The starting design is a 90-residue minibinder of three helices, modelled against a bacterial nucleotidyltransferase domain-containing protein. All structures here are computed rather than measured, as is each verdict on whether a swap strengthens, weakens or maintains binding.

Target sequence: MVRRKIGLEKILAQFITETKKRIPVQKIILFGSYAKGTPKKWSDIDIAVISPKFADMDDLERIRLLLDCAHRIKCEPPVDIETFGYTPEEYENAGYFEFLGVIKKTGKVIYEN

Starting binder: QLRRFFRRFDDGGEDDLEYELELLFRLLRILHRQFDTFLDTVREVLSNPDSDEETIREAREAYKSYGKNFENQVRKTIKRIIVVKARLRQ

Predicted complex (target, then binder):
Amino acid sequence: MVRRKIGLEKILAQFITETKKRIPVQKIILFGSYAKGTPKKWSDIDIAVISPKFADMDDLERIRLLLDCAHRIKCEPPVDIETFGYTPEEYENAGYFEFLGVIKKTGKVIYEN
Amino acid sequence: QLRRFFRRFDDGGEDDLEYELELLFRLLRILHRQFDTFLDTVREVLSNPDSDEETIREAREAYKSYGKNFENQVRKTIKRIIVVKARLRQ
Repeated sequence: MVRRKIGLEKILAQFITETKKRIPVQKIILFGSYAKGTPKKWSDIDIAVISPKFADMDDLERIRLLLDCAHRIKCEPPVDIETFGYTPEEYENAGYFEFLGVIKKTGKVIYEN
Repeated sequence: QLRRFFRRFDDGGEDDLEYELELLFRLLRILHRQFDTFLDTVREVLSNPDSDEETIREAREAYKSYGKNFENQVRKTIKRIIVVKARLRQ
């Protein structure tokens, strides 16, 4: 299987750009198998976005916005991006055993305002 | 453009309902992913001989409470899916 190192950086850069066009972004975090360096052929790219704008959105609204950002990414072959949106308050207060807490402990910050 | 992203799922159009259904299934998958990740974190703490007593206690408390919250969120999401599917059949 061909390494996707260069392709990953381009995908991440595009996602960061598309997201910043739509909402103020405090932080974007790569996590999961791609952050660990152990992706399989079918692995999603896992991305968390921290934005104060998510305080105005419920869970489906956050998913909708970030899905639209992901759908704008041009890559060949196509890749699945799993997106998660959180507020700065949620990020600051994340508990160790919560999903966001795991993202904080194991993720790689790829953008920070 | 952001105003379009905030449109409520109860607009009534068939295309809007089908898109809402897709988002609900994505939410359901996210909830399961969150639960699996939570379980992995608990298992790591409980199986690690270096975990101190306080961390082990916190893991057990988190385990007791999380399953109920996960089940509630899944049930709520499934109820929404059922409603959307019923409206699509009208």

The binder's second helix makes most of the contacts. Its first half lies against a target helix bearing Asp59, Leu60, Ile63, Arg64 and Leu67, and near its middle binder Arg33 forms a salt bridge with target Asp46. Its far end meets target Phe99 and Val102 and, together with the third helix, surrounds target Phe97. Each mutant is made from, and compared with, the best design so far, called the parent.

## Mutant 1: positions 9, 19 and 34

The first mutant changes Phe9 to Ser, Tyr19 to Phe and Gln34 to Ile. In the parent, Phe9 grazes target Arg64, Tyr19 rests against it, and Gln34 meets target Phe99. The ranking hardly moves, and the parent is kept. Ser9 has no stable contact, Phe19 touches target Arg64 and Leu67, and Ile34 stays on Phe99, suggesting that neither the tyrosine hydroxyl nor the glutamine amide is essential.

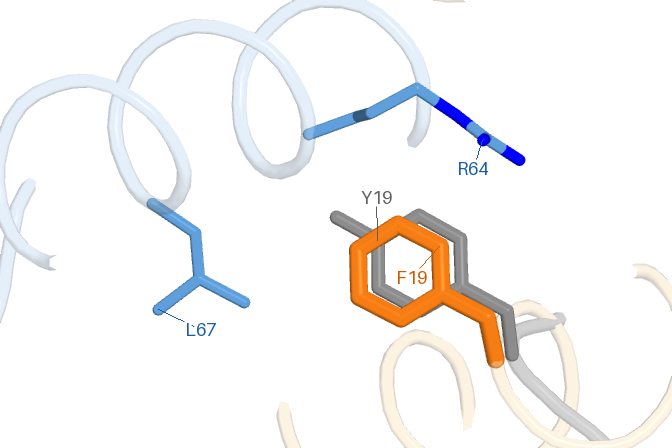
Tyr19 to Phe, with the old side chain in gray, the new one in orange, and target Arg64 and Leu67 in blue. Throughout, dashed lines are the polar contacts of just the one model drawn; the description keeps to bonds found in a majority of the models.

## Mutant 2: position 26

Arg26 to Lys shortens a side chain lying across target Ile63 and Leu67. Predicted binding is essentially unchanged, and the swap is dropped. The lysine only brushes target Ile63, Leu67, Ile81 and Glu82, so the arginine's closer packing seems to add little.

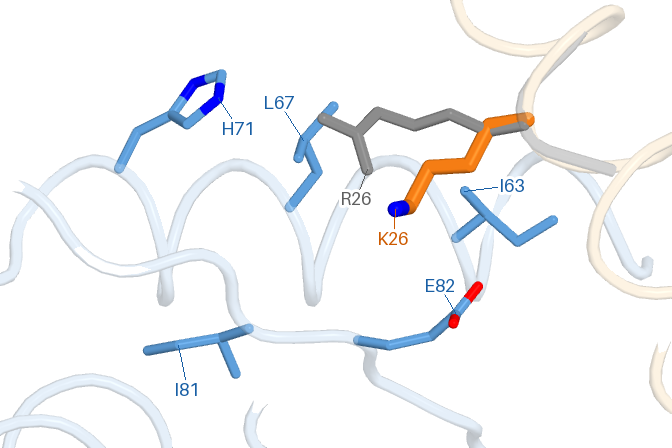
Arg26 to Lys beside target Ile63, Leu67, Ile81 and Glu82.

## Mutant 3: position 59

Ala59 to Phe replaces a methyl group that touches target Phe97 from the third helix. The swap is expected to hurt, and alanine stays. The new ring still contacts Phe97 but finds no other partner. Several binder residues already surround that target side chain, and another large one probably crowds the site.

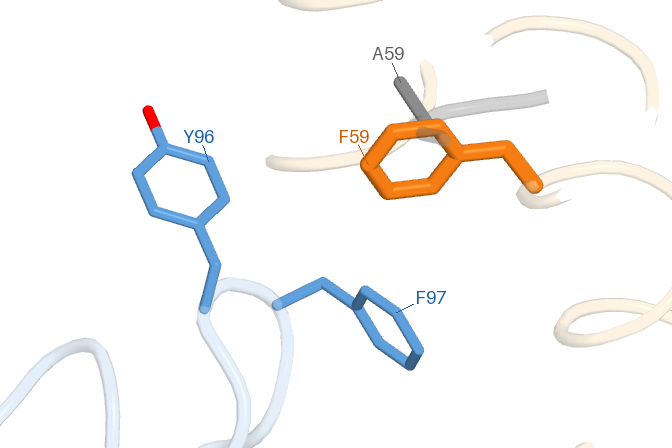
Ala59 to Phe with target Tyr96 and Phe97.

## Mutant 4: positions 2, 41 and 58

This mutant combines Leu2 to Asp, Thr41 to Met and Glu58 to Lys. Leu2 has no lasting target contact, Thr41 touches target Phe97 and Val102, and Glu58 lies against Phe97. It ranks level with the parent and is set aside. Met41 additionally reaches target Tyr96, while Lys58 only skims Phe97; these changes may cancel, or may each be minor.

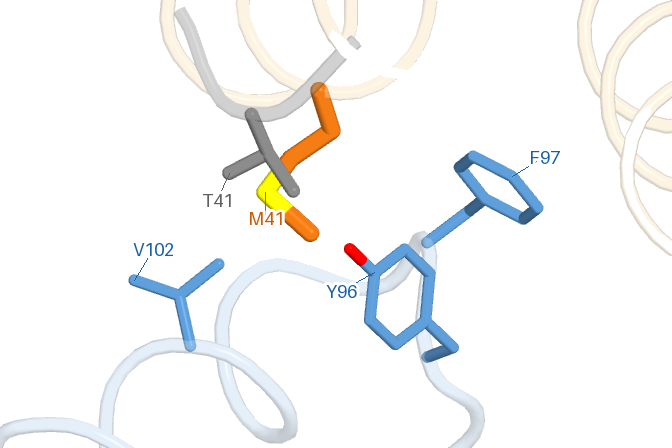
Thr41 to Met among target Tyr96, Phe97 and Val102.

## Mutant 5: position 31

Leu31 to Tyr alters a second-helix residue with no consistent target contact. The modelled interface improves, and this mutant becomes the parent. Tyr31 lies against target Asp59 and hydrogen-bonds to it, while binder Leu23 picks up target Leu60. The gain belongs to this single swap, probably because tyrosine offers the acidic residue a hydroxyl donor at a distance that leucine cannot span.

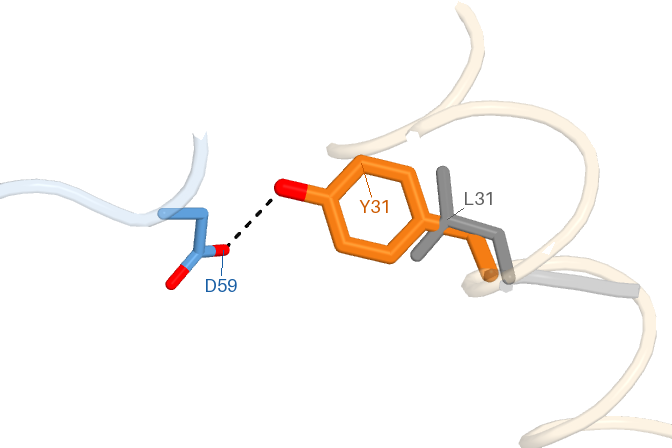
Leu31 to Tyr next to target Asp59.

## Mutant 6: positions 31, 58 and 59

Tyr31 to Pro is joined by Glu58 to Asp and Ala59 to Val. Tyr31 bonds to target Asp59, while Ala59 sits against target Phe97 and Glu58 just grazes it. The mutant ranks lower and is discarded. Pro31 loses the Asp59 contact, and although Val59 still meets Phe97, binder Val42 no longer does. A new salt bridge from binder Arg26 to target Asp80 does not compensate. The lost hydrogen bond, proline's disruption of a helix and crowding by valine could all contribute.

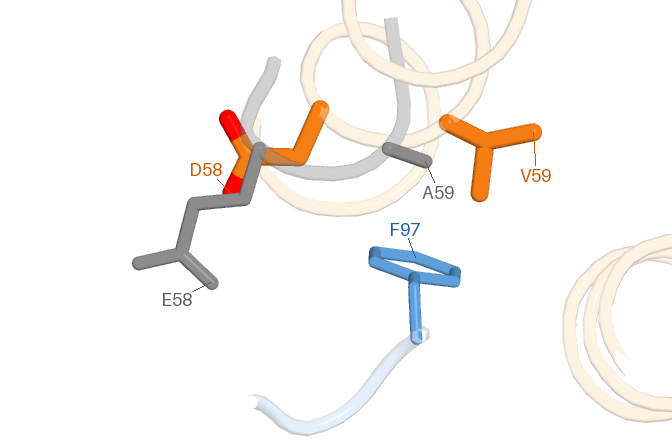
Ala59 to Val and Glu58 to Asp around target Phe97.

## Mutant 7: positions 41, 62 and 73

The swaps are Thr41 to Leu, Ala62 to Leu and Gln73 to Lys. In this parent, Thr41 touches target Tyr96 and Phe97, Ala62 touches Phe97, and Gln73 has no regular partner. The mutant is expected to be a stronger binder, and all three swaps are carried forward. Leu41 adds target Val102, which binder Thr37 gives up; Leu62 stays on Phe97, and Lys73 brushes target Asp59. Elsewhere, binder Tyr19, Leu23 and Arg26 gain target His71, Leu67 and Asp80, respectively. Fuller hydrophobic packing around Phe97 is a plausible cause, though no swap is isolated.

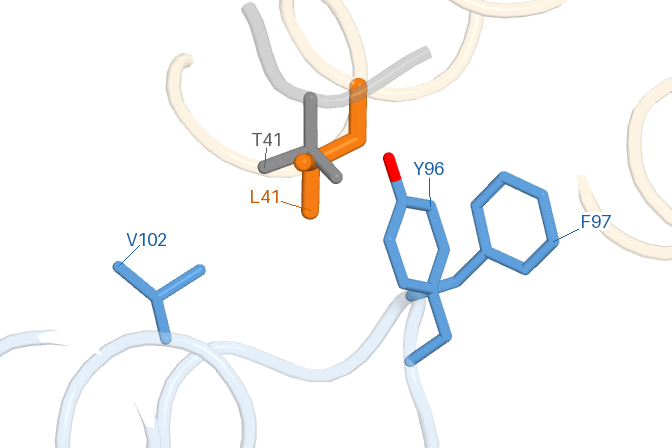
Thr41 to Leu with target Tyr96, Phe97 and Val102.

## Mutant 8: positions 24, 29 and 41

Leu24 to Ile, Arg29 to Asn and Leu41 to Lys are made together. Leu24 rests on target Leu60, Arg29 lightly touches target Asp80 and Glu82, and Leu41 meets target Tyr96, Phe97 and Val102. The modelled interaction gets weaker, so the parent stands. Ile24 keeps Leu60 and Asn29 hydrogen-bonds to Glu82, but Lys41 loses Val102. A charge placed in this hydrophobic patch is a likely cost, although the other swaps may share the blame.

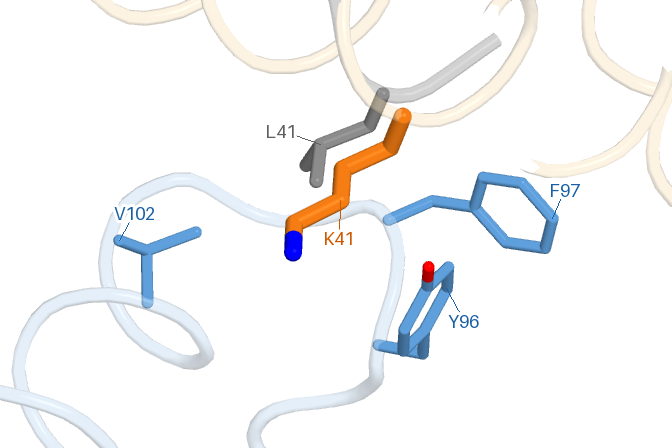
Leu41 to Lys with target Tyr96, Phe97 and Val102.

## Mutant 9: position 29

Arg29 to Lys retains a positive charge where the parent makes glancing contact with target Asp80 and Glu82. The swap is expected to be neutral and is not adopted. Lys29 forms salt bridges with target Asp44 and Glu82, whose benefit may be offset by the cost of drawing charged groups out of water.

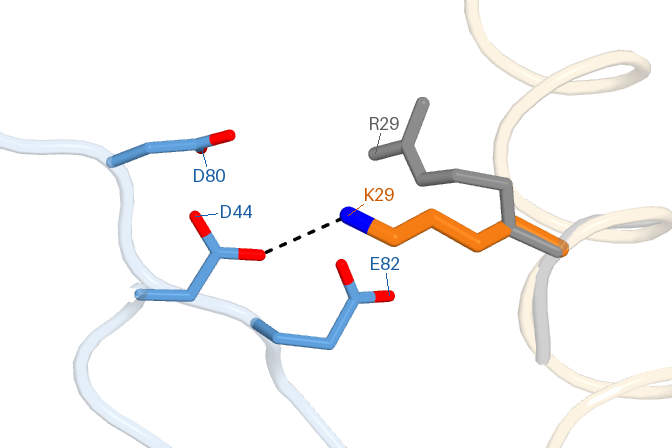
Arg29 to Lys near target Asp44, Asp80 and Glu82.

## Mutant 10: positions 30, 55 and 66

This mutant carries Ile30 to Met, Thr55 to Leu and Tyr66 to Val. Ile30 contacts target Ile63, Glu82 and Phe84, Thr55 grazes target Phe97, and Tyr66 has no stable contact. It ranks higher and becomes the parent. Met30 keeps Ile63 and Phe84 while exchanging Glu82 for target Asp59, Leu55 settles against target Tyr96 and Phe97, and Val66 remains unengaged. Better coverage of the aromatic pair or the fit of the flexible methionine could explain the gain, but the contributions cannot be separated.

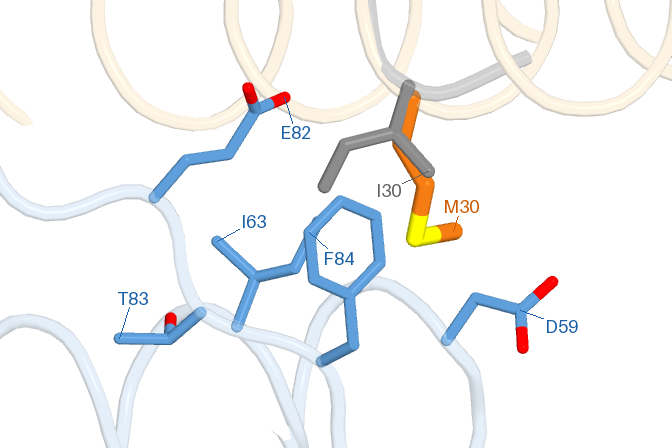
Ile30 to Met amid target Asp59, Ile63, Glu82 and Phe84.

## Mutant 11: positions 11, 19 and 79

Of the swaps Asp11 to Arg, Tyr19 to Phe and Lys79 to Gln, only the second alters an interface residue, which lies on target Leu67 and His71. The modelled interaction holds steady, and none is retained. Phe19 keeps both contacts, again suggesting that the hydroxyl is dispensable.

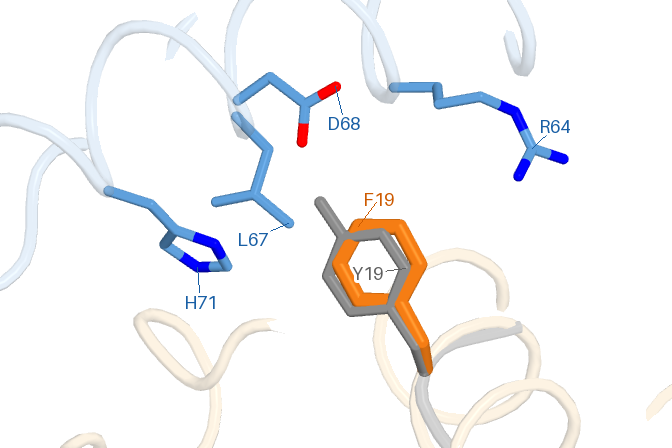
Tyr19 to Phe alongside target Arg64, Leu67, Asp68 and His71.

## Mutant 12: position 29

Arg29 to Lys is tried in the current parent, where the arginine now forms salt bridges with target Asp80 and Glu82. The two designs rank about equally, and arginine stays. Lys29 pairs with target Asp44 and Glu82, so this acidic cluster appears to accept either basic residue.

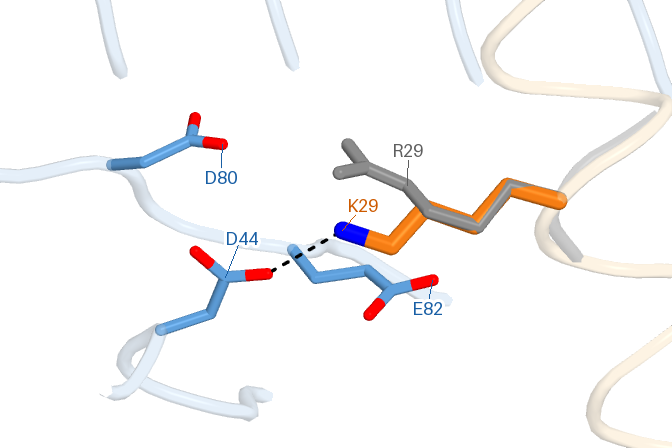
Arg29 to Lys with target Asp44, Asp80 and Glu82.

## Mutant 13: position 5

Phe5 to Leu removes a first-helix ring that leans on target Arg64. Expected binding is much the same, and the parent is kept. Leu5 makes no persistent target contact, which suggests that the ring's contact is peripheral.

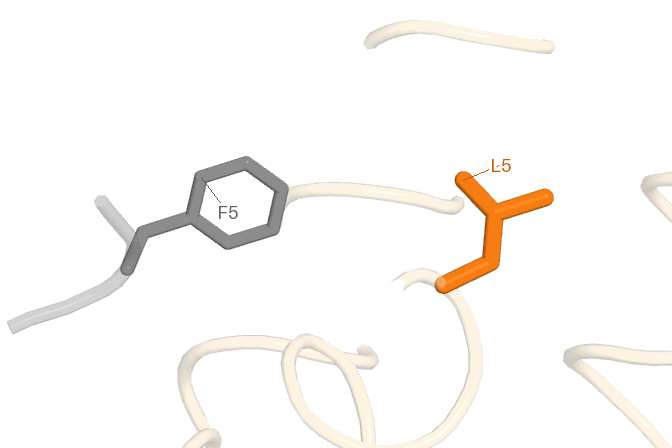
Phe5 to Leu, with the old binder laid onto the new pose and no target residue near enough to draw.

## Mutant 14: positions 23, 33 and 58

Leu23 to Tyr, Arg33 to Tyr and Glu58 to Met span the interface. Leu23 lies on target Ile63, Arg64 and Leu67; Arg33 forms salt bridges with target Asp46 and Glu82 and touches Phe99; Glu58 meets target Phe97. The modelled interface deteriorates sharply, and the mutant is rejected.

Tyr33 hydrogen-bonds to Asp46 and contacts target Phe31, Phe84 and Phe99, but the salt bridges are gone. Tyr23 loses Ile63, Met58 stays on Phe97, and binder Arg80 comes close to the like-charged target Arg64. Lost charge pairing and excess bulk at position 23 are both plausible causes.

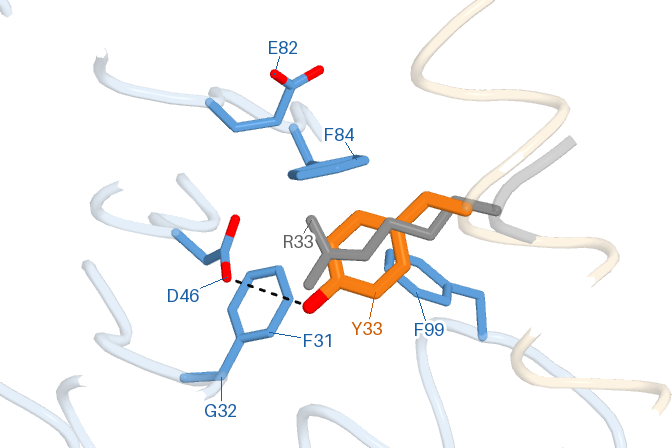
Arg33 to Tyr among target Phe31, Asp46, Glu82, Phe84 and Phe99.

## Mutant 15: positions 5, 22 and 26

The swaps here are Phe5 to Gln, Glu22 to Asp and Arg26 to Leu. Phe5 touches target Arg64, Glu22 skims target Leu67 and His71, and Arg26 lies on target Ile63 and Leu67 while pairing with Asp80. The ranking is effectively unchanged, and the parent remains. Gln5 and Asp22 disengage, and Leu26 keeps only Leu67. The contacts do not explain why so much loss is tolerated.

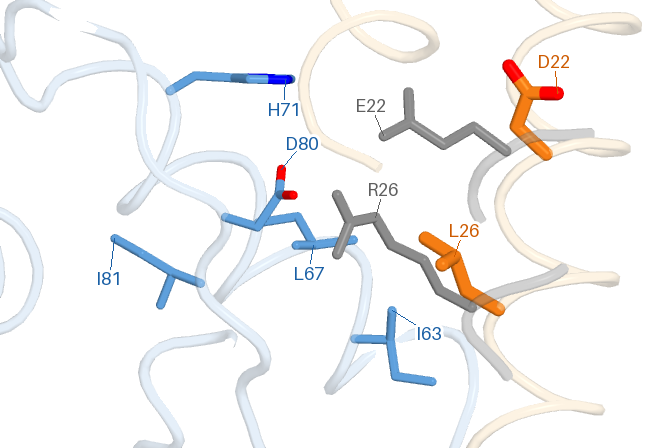
Arg26 to Leu and Glu22 to Asp near target Ile63, Leu67, His71 and Asp80.

## Mutant 16: position 23

Leu23 to Ala trims the side chain resting on target Ile63, Arg64 and Leu67. It is expected neither to help nor to hurt, and leucine is retained. Ala23 makes only faint contact, but binder Tyr19 gains a hydrogen bond to the backbone of target Asp68, and binder Glu22 gains one to target His71. These may make up for the lost packing.

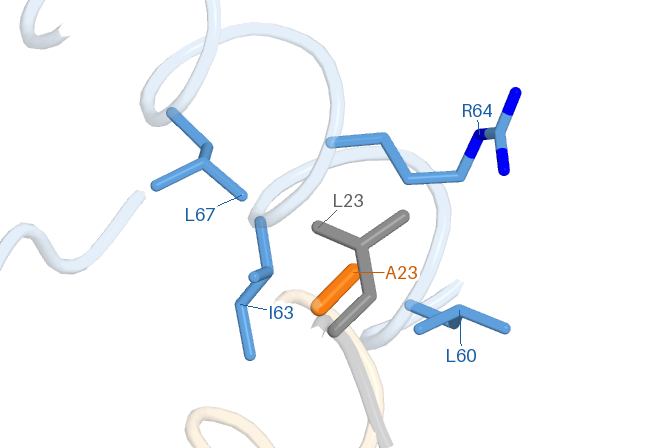
Leu23 to Ala facing target Leu60, Ile63, Arg64 and Leu67.

## Mutant 17: positions 23, 37 and 58

Leu23 to Lys accompanies Thr37 to Phe and Glu58 to Met. Leu23 contacts target Ile63, Arg64 and Leu67, while Thr37 touches target Phe99 and Glu58 target Phe97. The mutant is expected to be a much weaker binder and is discarded. Lys23 keeps only Arg64, bringing two positive charges together; Phe37 meets target Phe99 and Val102, and Met58 remains on Phe97. Repulsion is a likely cause, but Met58 occurs in both steep declines and is never tested alone, so it cannot be cleared.

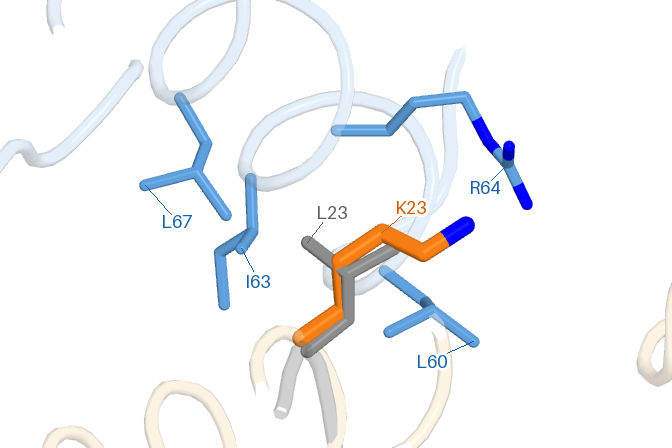
Leu23 to Lys facing target Leu60, Ile63, Arg64 and Leu67.

## Mutant 18: position 85

Lys85 to Glu reverses the charge of a third-helix residue with no regular target partner. The modelled interaction is about as strong as before, and the parent is kept. Glu85 also stays clear of the target, which probably explains the indifference.

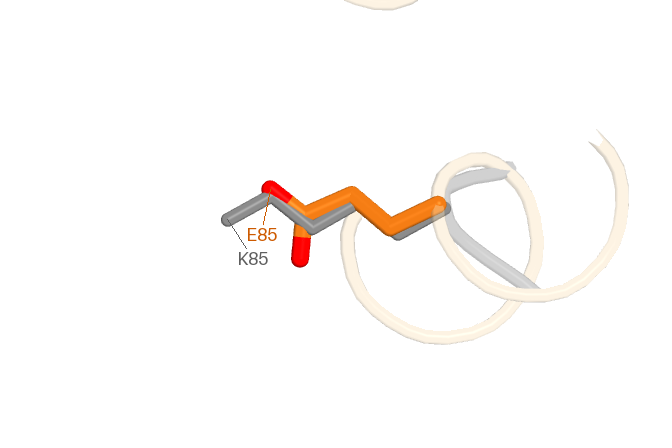
Lys85 to Glu, with no target residue close enough to draw.

## What the predictions favor

The best design is mutant 10, which ranks far higher than the start and has a confidently predicted interface. It carries Leu31 to Tyr, then Thr41 to Leu, Ala62 to Leu and Gln73 to Lys, and finally Ile30 to Met, Thr55 to Leu and Tyr66 to Val.

Final binder: QLRRFFRRFDDGGEDDLEYELELLFRLLRMYHRQFDTFLDLVREVLSNPDSDEELIREARELYKSVGKNFENKVRKTIKRIIVVKARLRQ

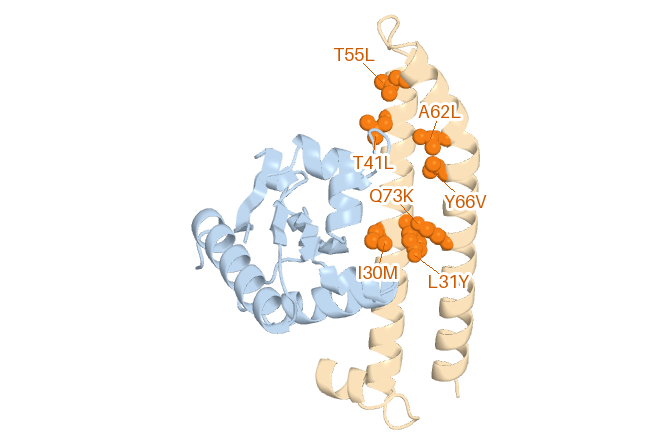
The whole final complex, with the target in pale blue, the binder in pale orange, and side chains that differ from the start as orange spheres.

The predictions favor a largely hydrophobic cradle for target Phe97 and its neighbors Tyr96 and Val102, built from binder Phe38, Leu41, Val42, Val45, Leu55, Ala59 and Leu62. The three leucines are supported only as parts of combined swaps. Position 59 is best left small, and lysine at 41 and methionine at 58 both warrant caution.

In the middle of the interface, the models favor polar groups matched to the target's acids. Tyrosine at binder position 31, hydrogen-bonded to target Asp59, is the one gain traced to a single swap. Binder Arg33, paired with target Asp46 and Glu82, appears worth keeping, while position 29 accepts arginine or lysine.

Against target Leu60, Ile63 and Leu67, the favored design presents the aliphatic side chains of Leu23, Leu24, Leu27 and Met30, with tyrosine or phenylalanine serving about equally at 19. Binder positions 5, 22 and 26 tolerate the substitutions tried. Position 23 can shrink to alanine, but the predictions, drawn there from combined swaps, argue against a bulky ring or a positive charge beside target Arg64.